# Editing a nanobody against ImmR

The starting design is a nanobody modelled across two surfaces of its target, the HTH-type transcriptional regulator ImmR from Andreesenia angusta.

Target sequence: MDIAKRLKEARELKGATQTQVSKDTGINNKTLSGYERKISEPDLETLNTLANYYGVTTDYLLCRTDDPNGEEEIVTIAAHHDGEEFTEEEKKMIEDFKDMVRKMKQKKGQ

Starting nanobody: QVQLVETGGGLVQPGGSLRLSCTASGFTFSIYVMTWYRQAPGKQRELVAVIDSSGSTTNYTDSVRGRFTISRDNTKNMVYLQMNSLKPEDTAVYYCNVGTYGSWGQGTQVTVSS

Structure prediction before any mutation:
């Protein structure tokens, strides 16, 4: 189990620096660096804060799954200019996609 | 480090076809949703297509549905966009993206003109 590797991967895919995460979450920058270098481990509250910030599940960060965020992560496309300004058609396309993926996972007996 | 590199763009006549490729590195490609976006001059970047981590579930915007096909090859860390029946309205820079996070490639220019 390599929580440190998962934390770094999630941060990099969000496109955030450790300094930006520190500003946005209140987690000390040196402490965050320590988590990513395996010097220390986050407690449950900190892990949950980082999971919410990165848009991933705690199960993903704990290496219990390879799926970073089931249904909700599929829709969070933080790459948009303003993050959440999809057109109504794009929102529908994303919502339909989420529903199809959820239905698929339920059939697999996950 | 996350990298996304788009290729395959070019100049094509209306009704023609192009296949775009996106090479991904620096992350565990096989577990992420991948998307294609496009941005025409003077317009906001818009969503084109999305594919789940396995490649079994896809969706498209209405303007490209039936003409474009997104696919992926997890053994090669590649995402593709097959574009058929191209129209001048498809002229744009096309970007692939990792579906959950905001990492952009440099894009590839597609120009459809007579």
């Amino acid at each position: 189990m390599d929580i440190a590797k998962r934390l770094k991967e999630a941060r990099e895919l969000k496109g955030a620096t450790q300094t930006q995460v520190s500003k946005d979450t209140g987690i000390n920058n040196k402490t965050l660096s320590g988590y990513e270098r395996k010097i220390s481990e986050p407690d449950l509250e900190t892990l949950n804060t980082l999971a919410n910030y990165y848009g991933v599940t705690t199960d993903y960060l704990l290496c219990r799954t390879d799926d970073p965020n089931g249904e909700e992560e599929i829709v969070t496309i933080a790459a948009h200019h303003d993050g959440e300004e999809f057109t109504e058609e794009e929102k529908k396309m994303i919502e339909d996609f989420k529903d199809m993926v959820r239905k698929m996972k339920q059939k697999k007996g996950q | 480090q996350v990298q996304l590199v788009e290729t395959g763009g070019g100049l094509v006549q209306p009704g023609g076809s192009l296949r775009l490729s996106c090479t991904a590195s620096g992350f565990t490609f096989s577990i992420y949703v991948m998307t294609w976006y496009r941005q025409a001059p003077g317009k906001q970047r818009e969503l084109v297509a999305v594919i789940d981590s396995s490649g079994s579930t896809t969706n498209y915007t209405d303007s490209v549905r039936g003409r474009f096909t997104i696919s992926r090859d997890n053994t090669k860390n590649m995402v593709y966009l097959q574009m058929n029946s191209l129209k001048p309205e498809d002229t744009a820079v096309y970007y692939c993206n990792v579906g959950t996070y905001g990492s952009w490639g440099q894009g590839t220019q597609v120009t459809v003109s007579s």

Numbering is sequential along each chain, not by an antibody scheme. Residues belong to the binder unless marked as the target's.

On one side, V2, F27, Y32 and the CDR3 loop gather around target L13, while T28 hydrogen-bonds to target E9. On the other, V33, framework L47 and the CDR2 loop meet a target helix bearing M93, I94, F97 and M100. All structures and outcomes here come from computational prediction and scoring of the interface, not from measurement.

## Candidate 1: G99D

G99, in CDR3, only grazes target I77. What happens when it becomes aspartate?

Result: Predicted binding is reduced, and the starting design remains the running best. The candidate cannot be placed reliably, so its contacts are unknown. A charge may be poorly suited to the neighborhood of an isoleucine.

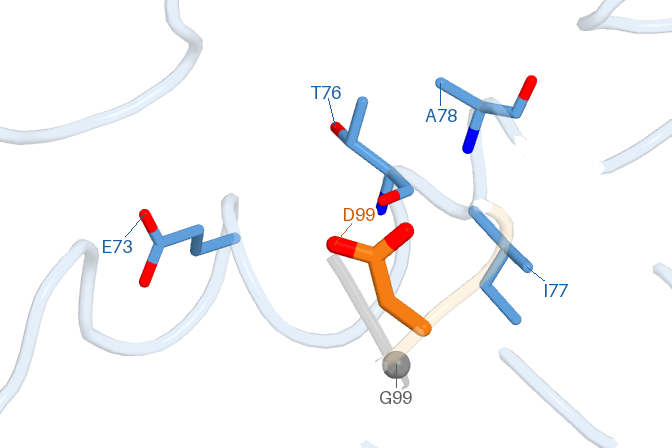
G99D laid onto the earlier pose near target T76 and I77, with the old residue gray, the new orange and the target's residues blue. Only one of the repeated predictions is pictured each time, with dashes for its possible hydrogen bonds; the description keeps to bonds found in a majority of the models.

## Candidate 2: T57V and G102P

T57, in CDR2, rests against target F97, M100 and V101. G102, in CDR3, shares a backbone hydrogen bond with target L13. How do valine and proline fare?

Result: Computed binding goes up, and both edits enter the running best. V57 keeps the old contacts and adds target M104. P102, lacking a backbone NH, trades the hydrogen bond for contact with target K14 and G15. Replacing threonine's hydroxyl with a methyl plausibly suits the nonpolar helix face, but neither edit can be credited alone.

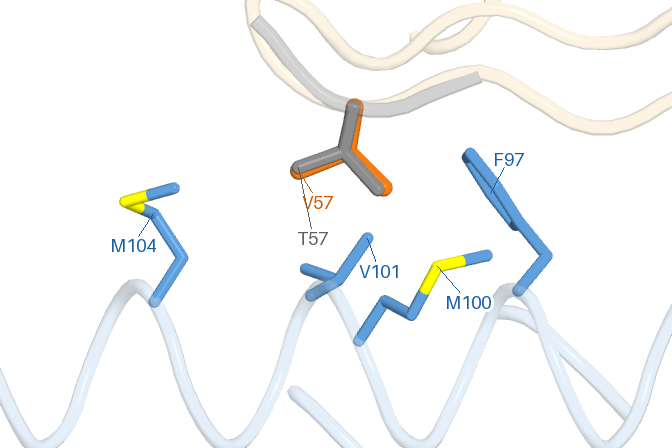
T57V beside target F97, M100, V101 and M104.

## Candidate 3: T58D and P102S

T58, in CDR2, brushes target F97 and M100, while P102 meets target K14 and G15. What do aspartate and serine do here?

Result: The pair is predicted to be very harmful and is dropped. No dependable pose emerges. Charge near the nonpolar helix face or a looser CDR3 could be responsible.

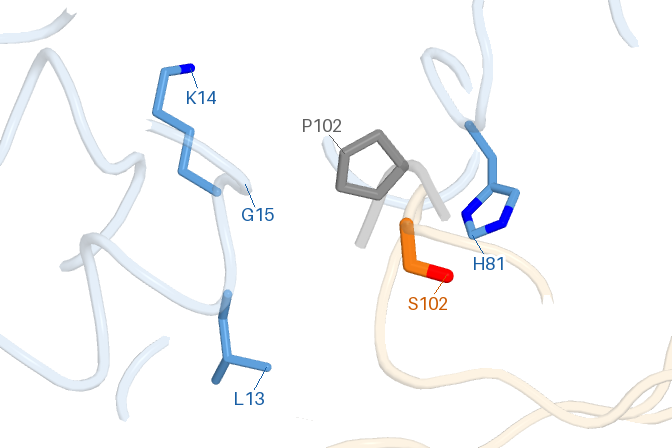
P102S laid onto the earlier pose near target L13, K14 and G15.

## Candidate 4: V57P

V57 touches target F97, M100, V101 and M104. How does proline, another small nonpolar residue, compare?

Result: Computed binding goes down sharply, so valine stays. The placement is uncertain, but proline's ring may distort the backbone that presents CDR2 to the helix.

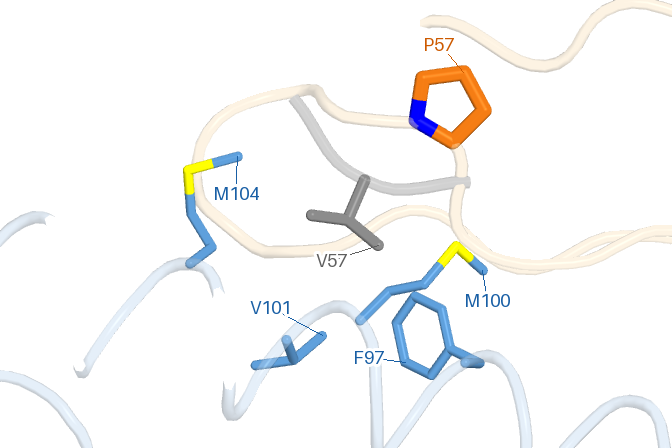
V57P laid onto the earlier pose near target F97, M100, V101 and M104.

## Candidate 5: V33Y and V57Y

V33, in CDR1, contacts target F97, part of the patch that V57 covers. What if both become tyrosine?

Result: This candidate is far inferior by the score and is set aside, with no trustworthy pose. One or both rings may be too bulky for the available space.

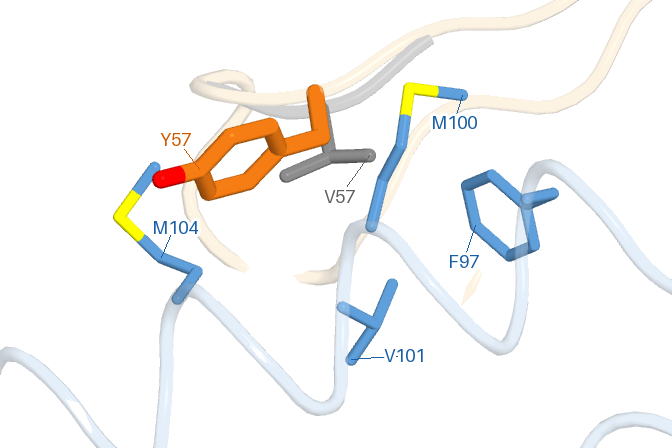
V57Y laid onto the earlier pose near target F97, M100, V101 and M104.

## Candidate 6: T28S and N59Y

T28, in CDR1, touches target M1 and hydrogen-bonds to target E9. N59, in CDR2, bonds to the backbone of target M93 and lies against target M93, F97 and M100. What follows from serine and tyrosine?

Result: The edits are computed to be unfavorable and are not kept. The new contacts are unclear. Serine retains a hydroxyl, whereas tyrosine probably cannot reproduce asparagine's bond, though either edit could contribute.

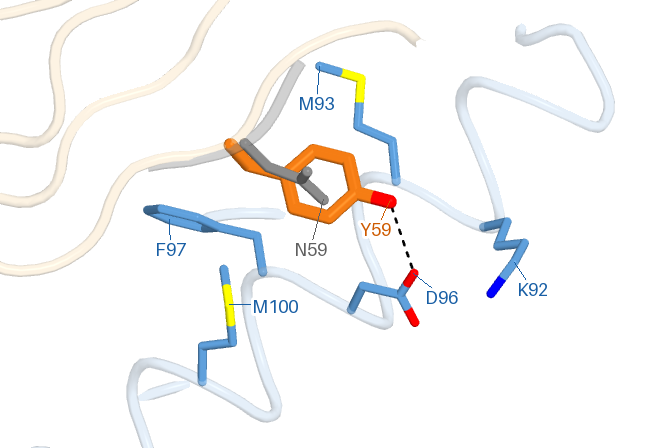
N59Y beside target M93, D96, F97 and M100.

## Candidate 7: I51L

I51, in CDR2, makes only glancing contact with target F97. Does moving its side-chain branch matter?

Result: Predicted binding is essentially unchanged, and the running best stands. Leucine is just as marginal to target F97, suggesting that this side chain does little at the interface.

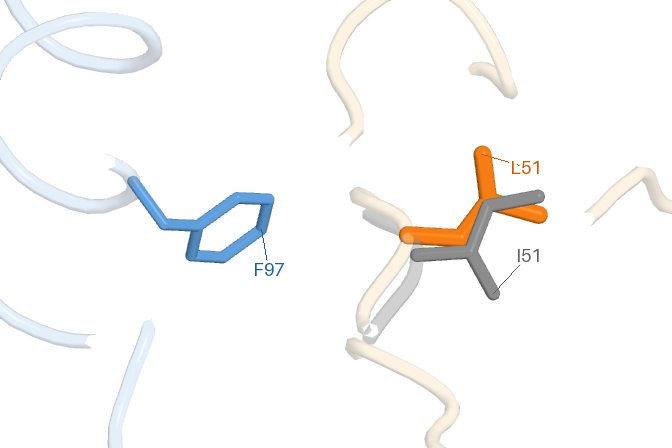
I51L near target F97.

## Candidate 8: G26F and G99Y

G26, in CDR1, scarcely reaches target E12, and G99 grazes target I77. What comes of replacing both glycines with aromatic residues?

Result: Computed binding goes down, so both glycines stay. F26 meets target E9 and Y99 reaches target I94, but F27, Y32 and V98 lose contact with target E9, P68 and L13, respectively. The rings seem to gain contacts at the expense of the existing fit.

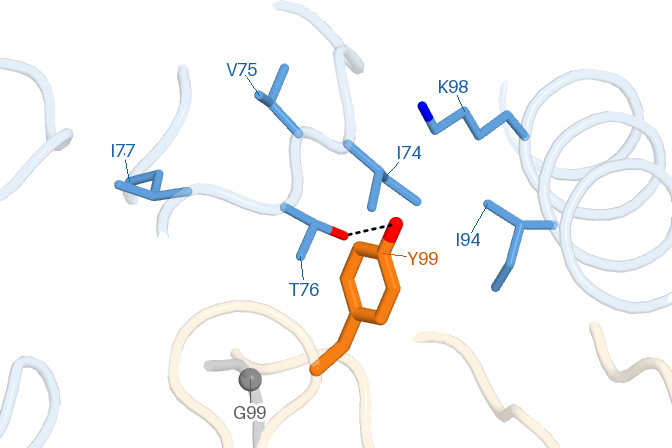
G99Y among target T76, I77, I94 and K98.

## Candidate 9: Y32F and G99A

Y32, in CDR1, sits against target L13 and P68 and hydrogen-bonds to target Y60. G99 lies near target I77. What is the effect of removing the former's hydroxyl and giving the latter a methyl?

Result: The pair is predicted to be roughly harmless but is not adopted. F32 retains only target L13, and A99 touches target T76. The bond to target Y60 may be dispensable, unless the alanine offsets its loss.

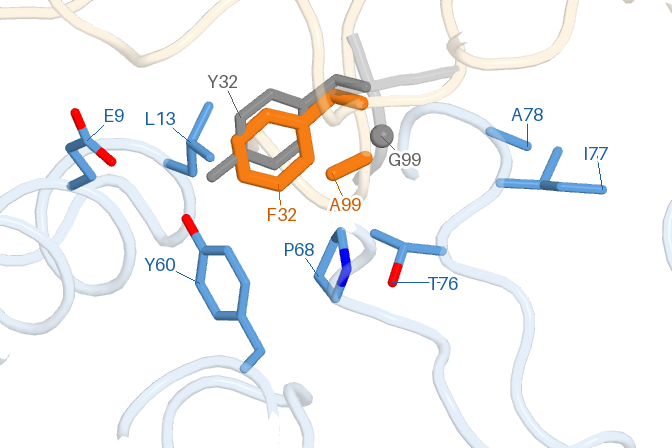
Y32F and G99A with target L13, Y60, P68, T76 and I77.

## Candidate 10: V57D and P102F

V57 covers the patch around target M100, and P102 adjoins target K14 and G15. How do aspartate and phenylalanine compare?

Result: Predicted binding is reduced, and neither edit is retained. The pose shifts: D57 keeps only target M104, while F102 meets target F86, E90, M93 and I94. A carboxylate likely suits the nonpolar patch poorly, though the new ring may also drive the shift.

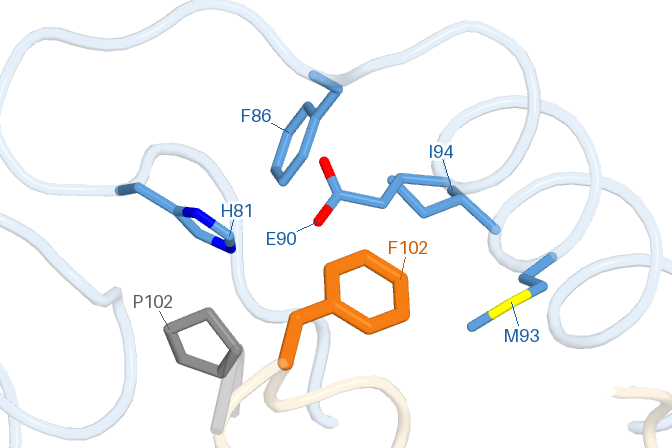
P102F near target F86, E90, M93 and I94, with the old binder laid onto the new pose.

## Candidate 11: T100F

T100, in CDR3, lightly brushes target L13 and I77. What does a phenyl ring do here?

Result: Predicted binding is about unchanged, so the running best keeps threonine. F100 reaches target I94, but I31 loses target Y60 and P102 loses target G15. Gains and losses may cancel.

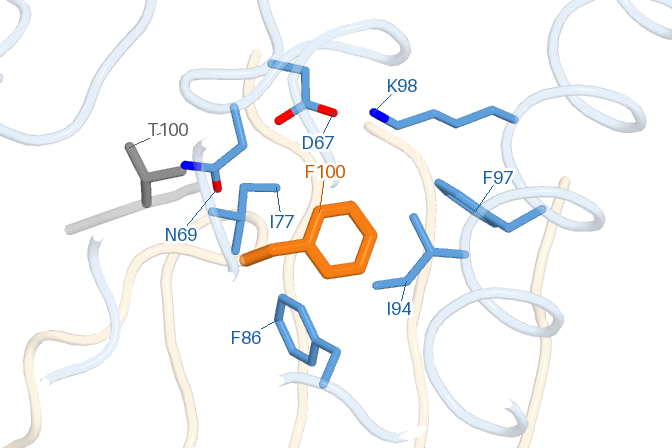
T100F near target I77, F86 and I94, with the old binder laid onto the new pose.

## Candidate 12: I31L and N59P

I31, in CDR1, contacts target Y60 and D66. N59 lies along the helix, bonded to the backbone of target M93. How do leucine and proline fare?

Result: They are computed to be strongly unfavorable and are discarded. No reliable pose shows why. Proline cannot donate asparagine's hydrogen bond and may bend CDR2, but I31L could share the blame.

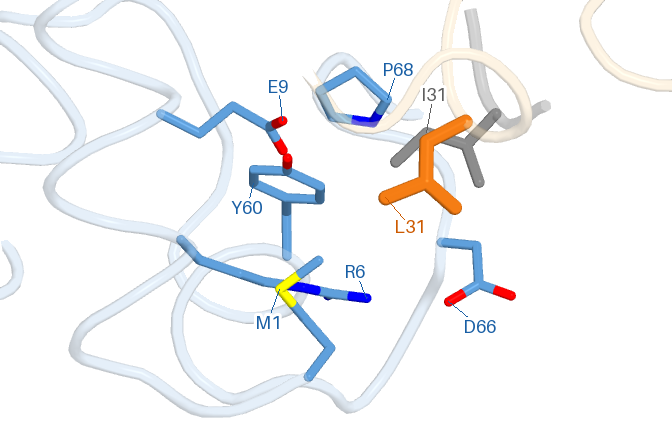
I31L near target Y60, D66 and P68.

## Candidate 13: V33Y

V33 rests against target F97. What does tyrosine do when V57 is left in place?

Result: The edit is predicted to be about harmless, and the running best stands. Y33 still meets target F97, while N59 loses that contact and T100 gains target F86. This points to V57Y, alone or in combination, as the problem in candidate 5.

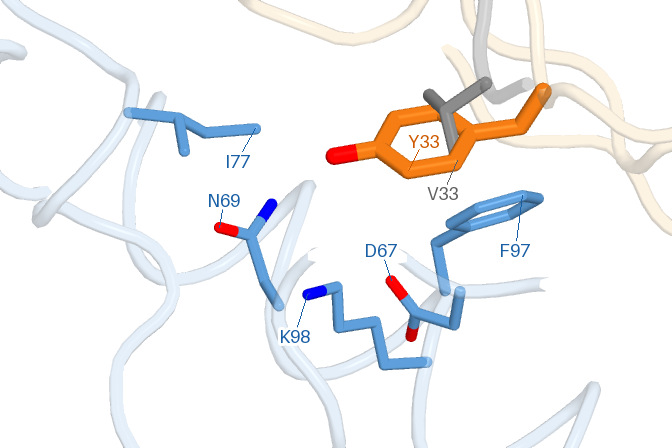
V33Y beside target N69, I77 and F97.

## Candidate 14: V33Y and T100F

V33 touches target F97, and T100 skims target L13 and I77. What happens when these previously separate edits come together?

Result: Predicted binding is improved, and both join the running best. Y33 spans target N69 and F97, and F100 contacts target F86 and I94. Y33 and I31 gain backbone hydrogen bonds to target N69, and Y37 meets target F86, although Y32 loses its bond to target Y60. Since neither edit helps alone, the rings appear to settle the interface cooperatively.

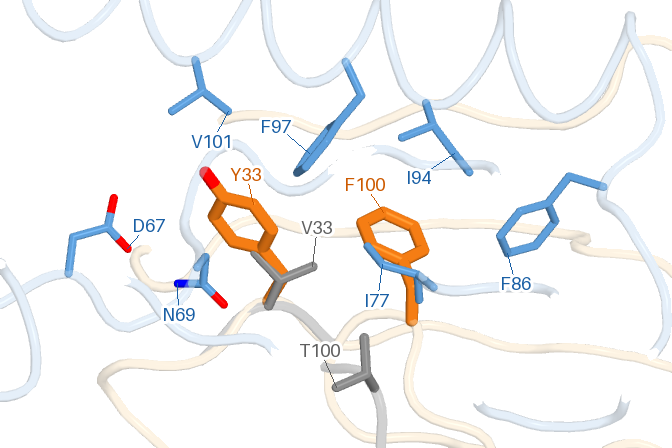
V33Y and T100F with target N69, F86, I94 and F97, the old binder laid onto the new pose.

## Candidate 15: Y101G

Y101, in CDR3, hydrogen-bonds to the backbone of target Y54. What follows from removing its side chain?

Result: The candidate is superior by the score and becomes the running best. G101 has no consistent target contact, so the contacts do not explain the gain. Glycine might ease strain between F100 and P102.

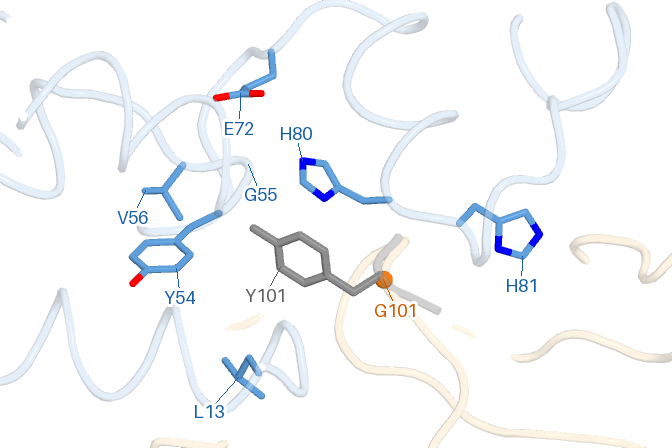
Y101G near target L13, Y54, H80 and H81.

## Candidate 16: Y33H

Y33 lies against target N69 and F97, with a backbone hydrogen bond to the former. How does histidine's smaller ring compare?

Result: Predicted binding is greatly reduced, and tyrosine stays. H33 touches both residues but lacks the bond. A smaller, more polar ring may fail to support the arrangement formed with F100.

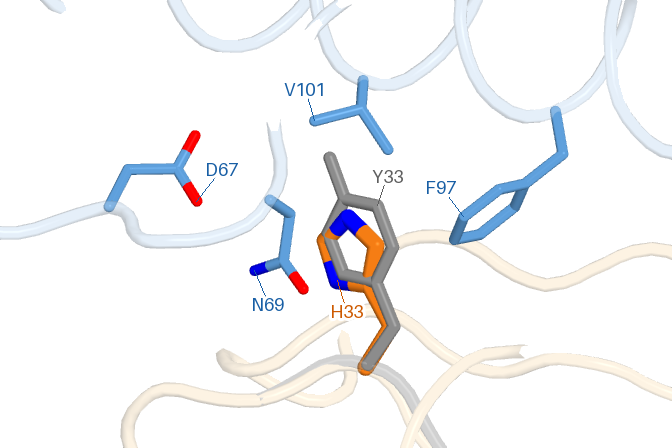
Y33H beside target D67, N69, F97 and V101.

## Candidate 17: I31H and Y32F

I31 now touches target P68 and makes a backbone hydrogen bond to target N69. Y32 contacts target L13 and P68 and hydrogen-bonds to target E9. What do histidine and phenylalanine change?

Result: Computed binding goes down steeply, and the running best stands. H31 bonds to target Y60 and touches target D66. F32 keeps its neighbors and adds target Y60, but loses the bond to target E9. Positions 31 and 33 both lose their bonds to target N69, suggesting a disrupted CDR1 network. Candidate 9 tolerates Y32F in a different setting, so neither edit is cleared.

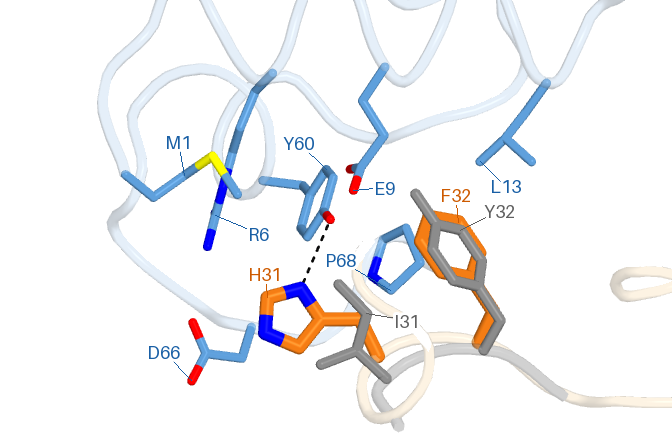
I31H and Y32F with target E9, L13, Y60, D66 and P68.

## The final design

Candidate 15 is the overall best, carrying V33Y, T57V, T100F, Y101G and G102P. Its predicted binding is greatly improved over the start, with moderate confidence in the modelled interface.

Final sequence: QVQLVETGGGLVQPGGSLRLSCTASGFTFSIYYMTWYRQAPGKQRELVAVIDSSGSVTNYTDSVRGRFTISRDNTKNMVYLQMNSLKPEDTAVYYCNVGFGPSWGQGTQVTVSS

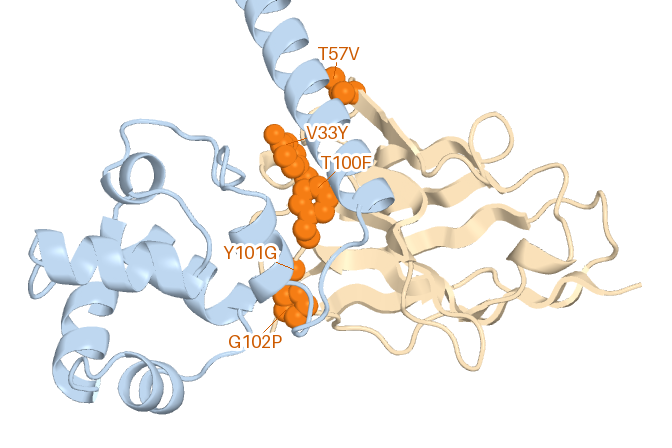
The final complex, with the target pale blue, the binder pale orange and side chains that differ from the start as orange spheres.

## What this target wants

The predictions favor nonpolar coverage of the target helix around F97. Compact V57 reaches target M100, V101 and M104, L47 covers target M93 and I94, and N59 adds a hydrogen bond to the helix backbone. Large aromatics at binder positions 33 and 100 help as a pair, with tyrosine bridging target N69 and F97 and phenylalanine meeting target F86 and I94.

On the other surface, they favor keeping V2, F27, Y32 and V98 around target L13, along with CDR1 hydrogen bonds from T28 and Y32 to target E9 and from I31 and Y33 to target N69. In the final CDR3, glycine is preferred to tyrosine at 101, while P102's separate contribution is unresolved.

The predictions argue against binder aspartate at 99, proline at 57 and histidine at 33. Paired edits also warn, less directly, against charge or bulk at 57, replacing N59 and disturbing I31. An added contact is worth pursuing only with an eye on what the neighboring residues lose.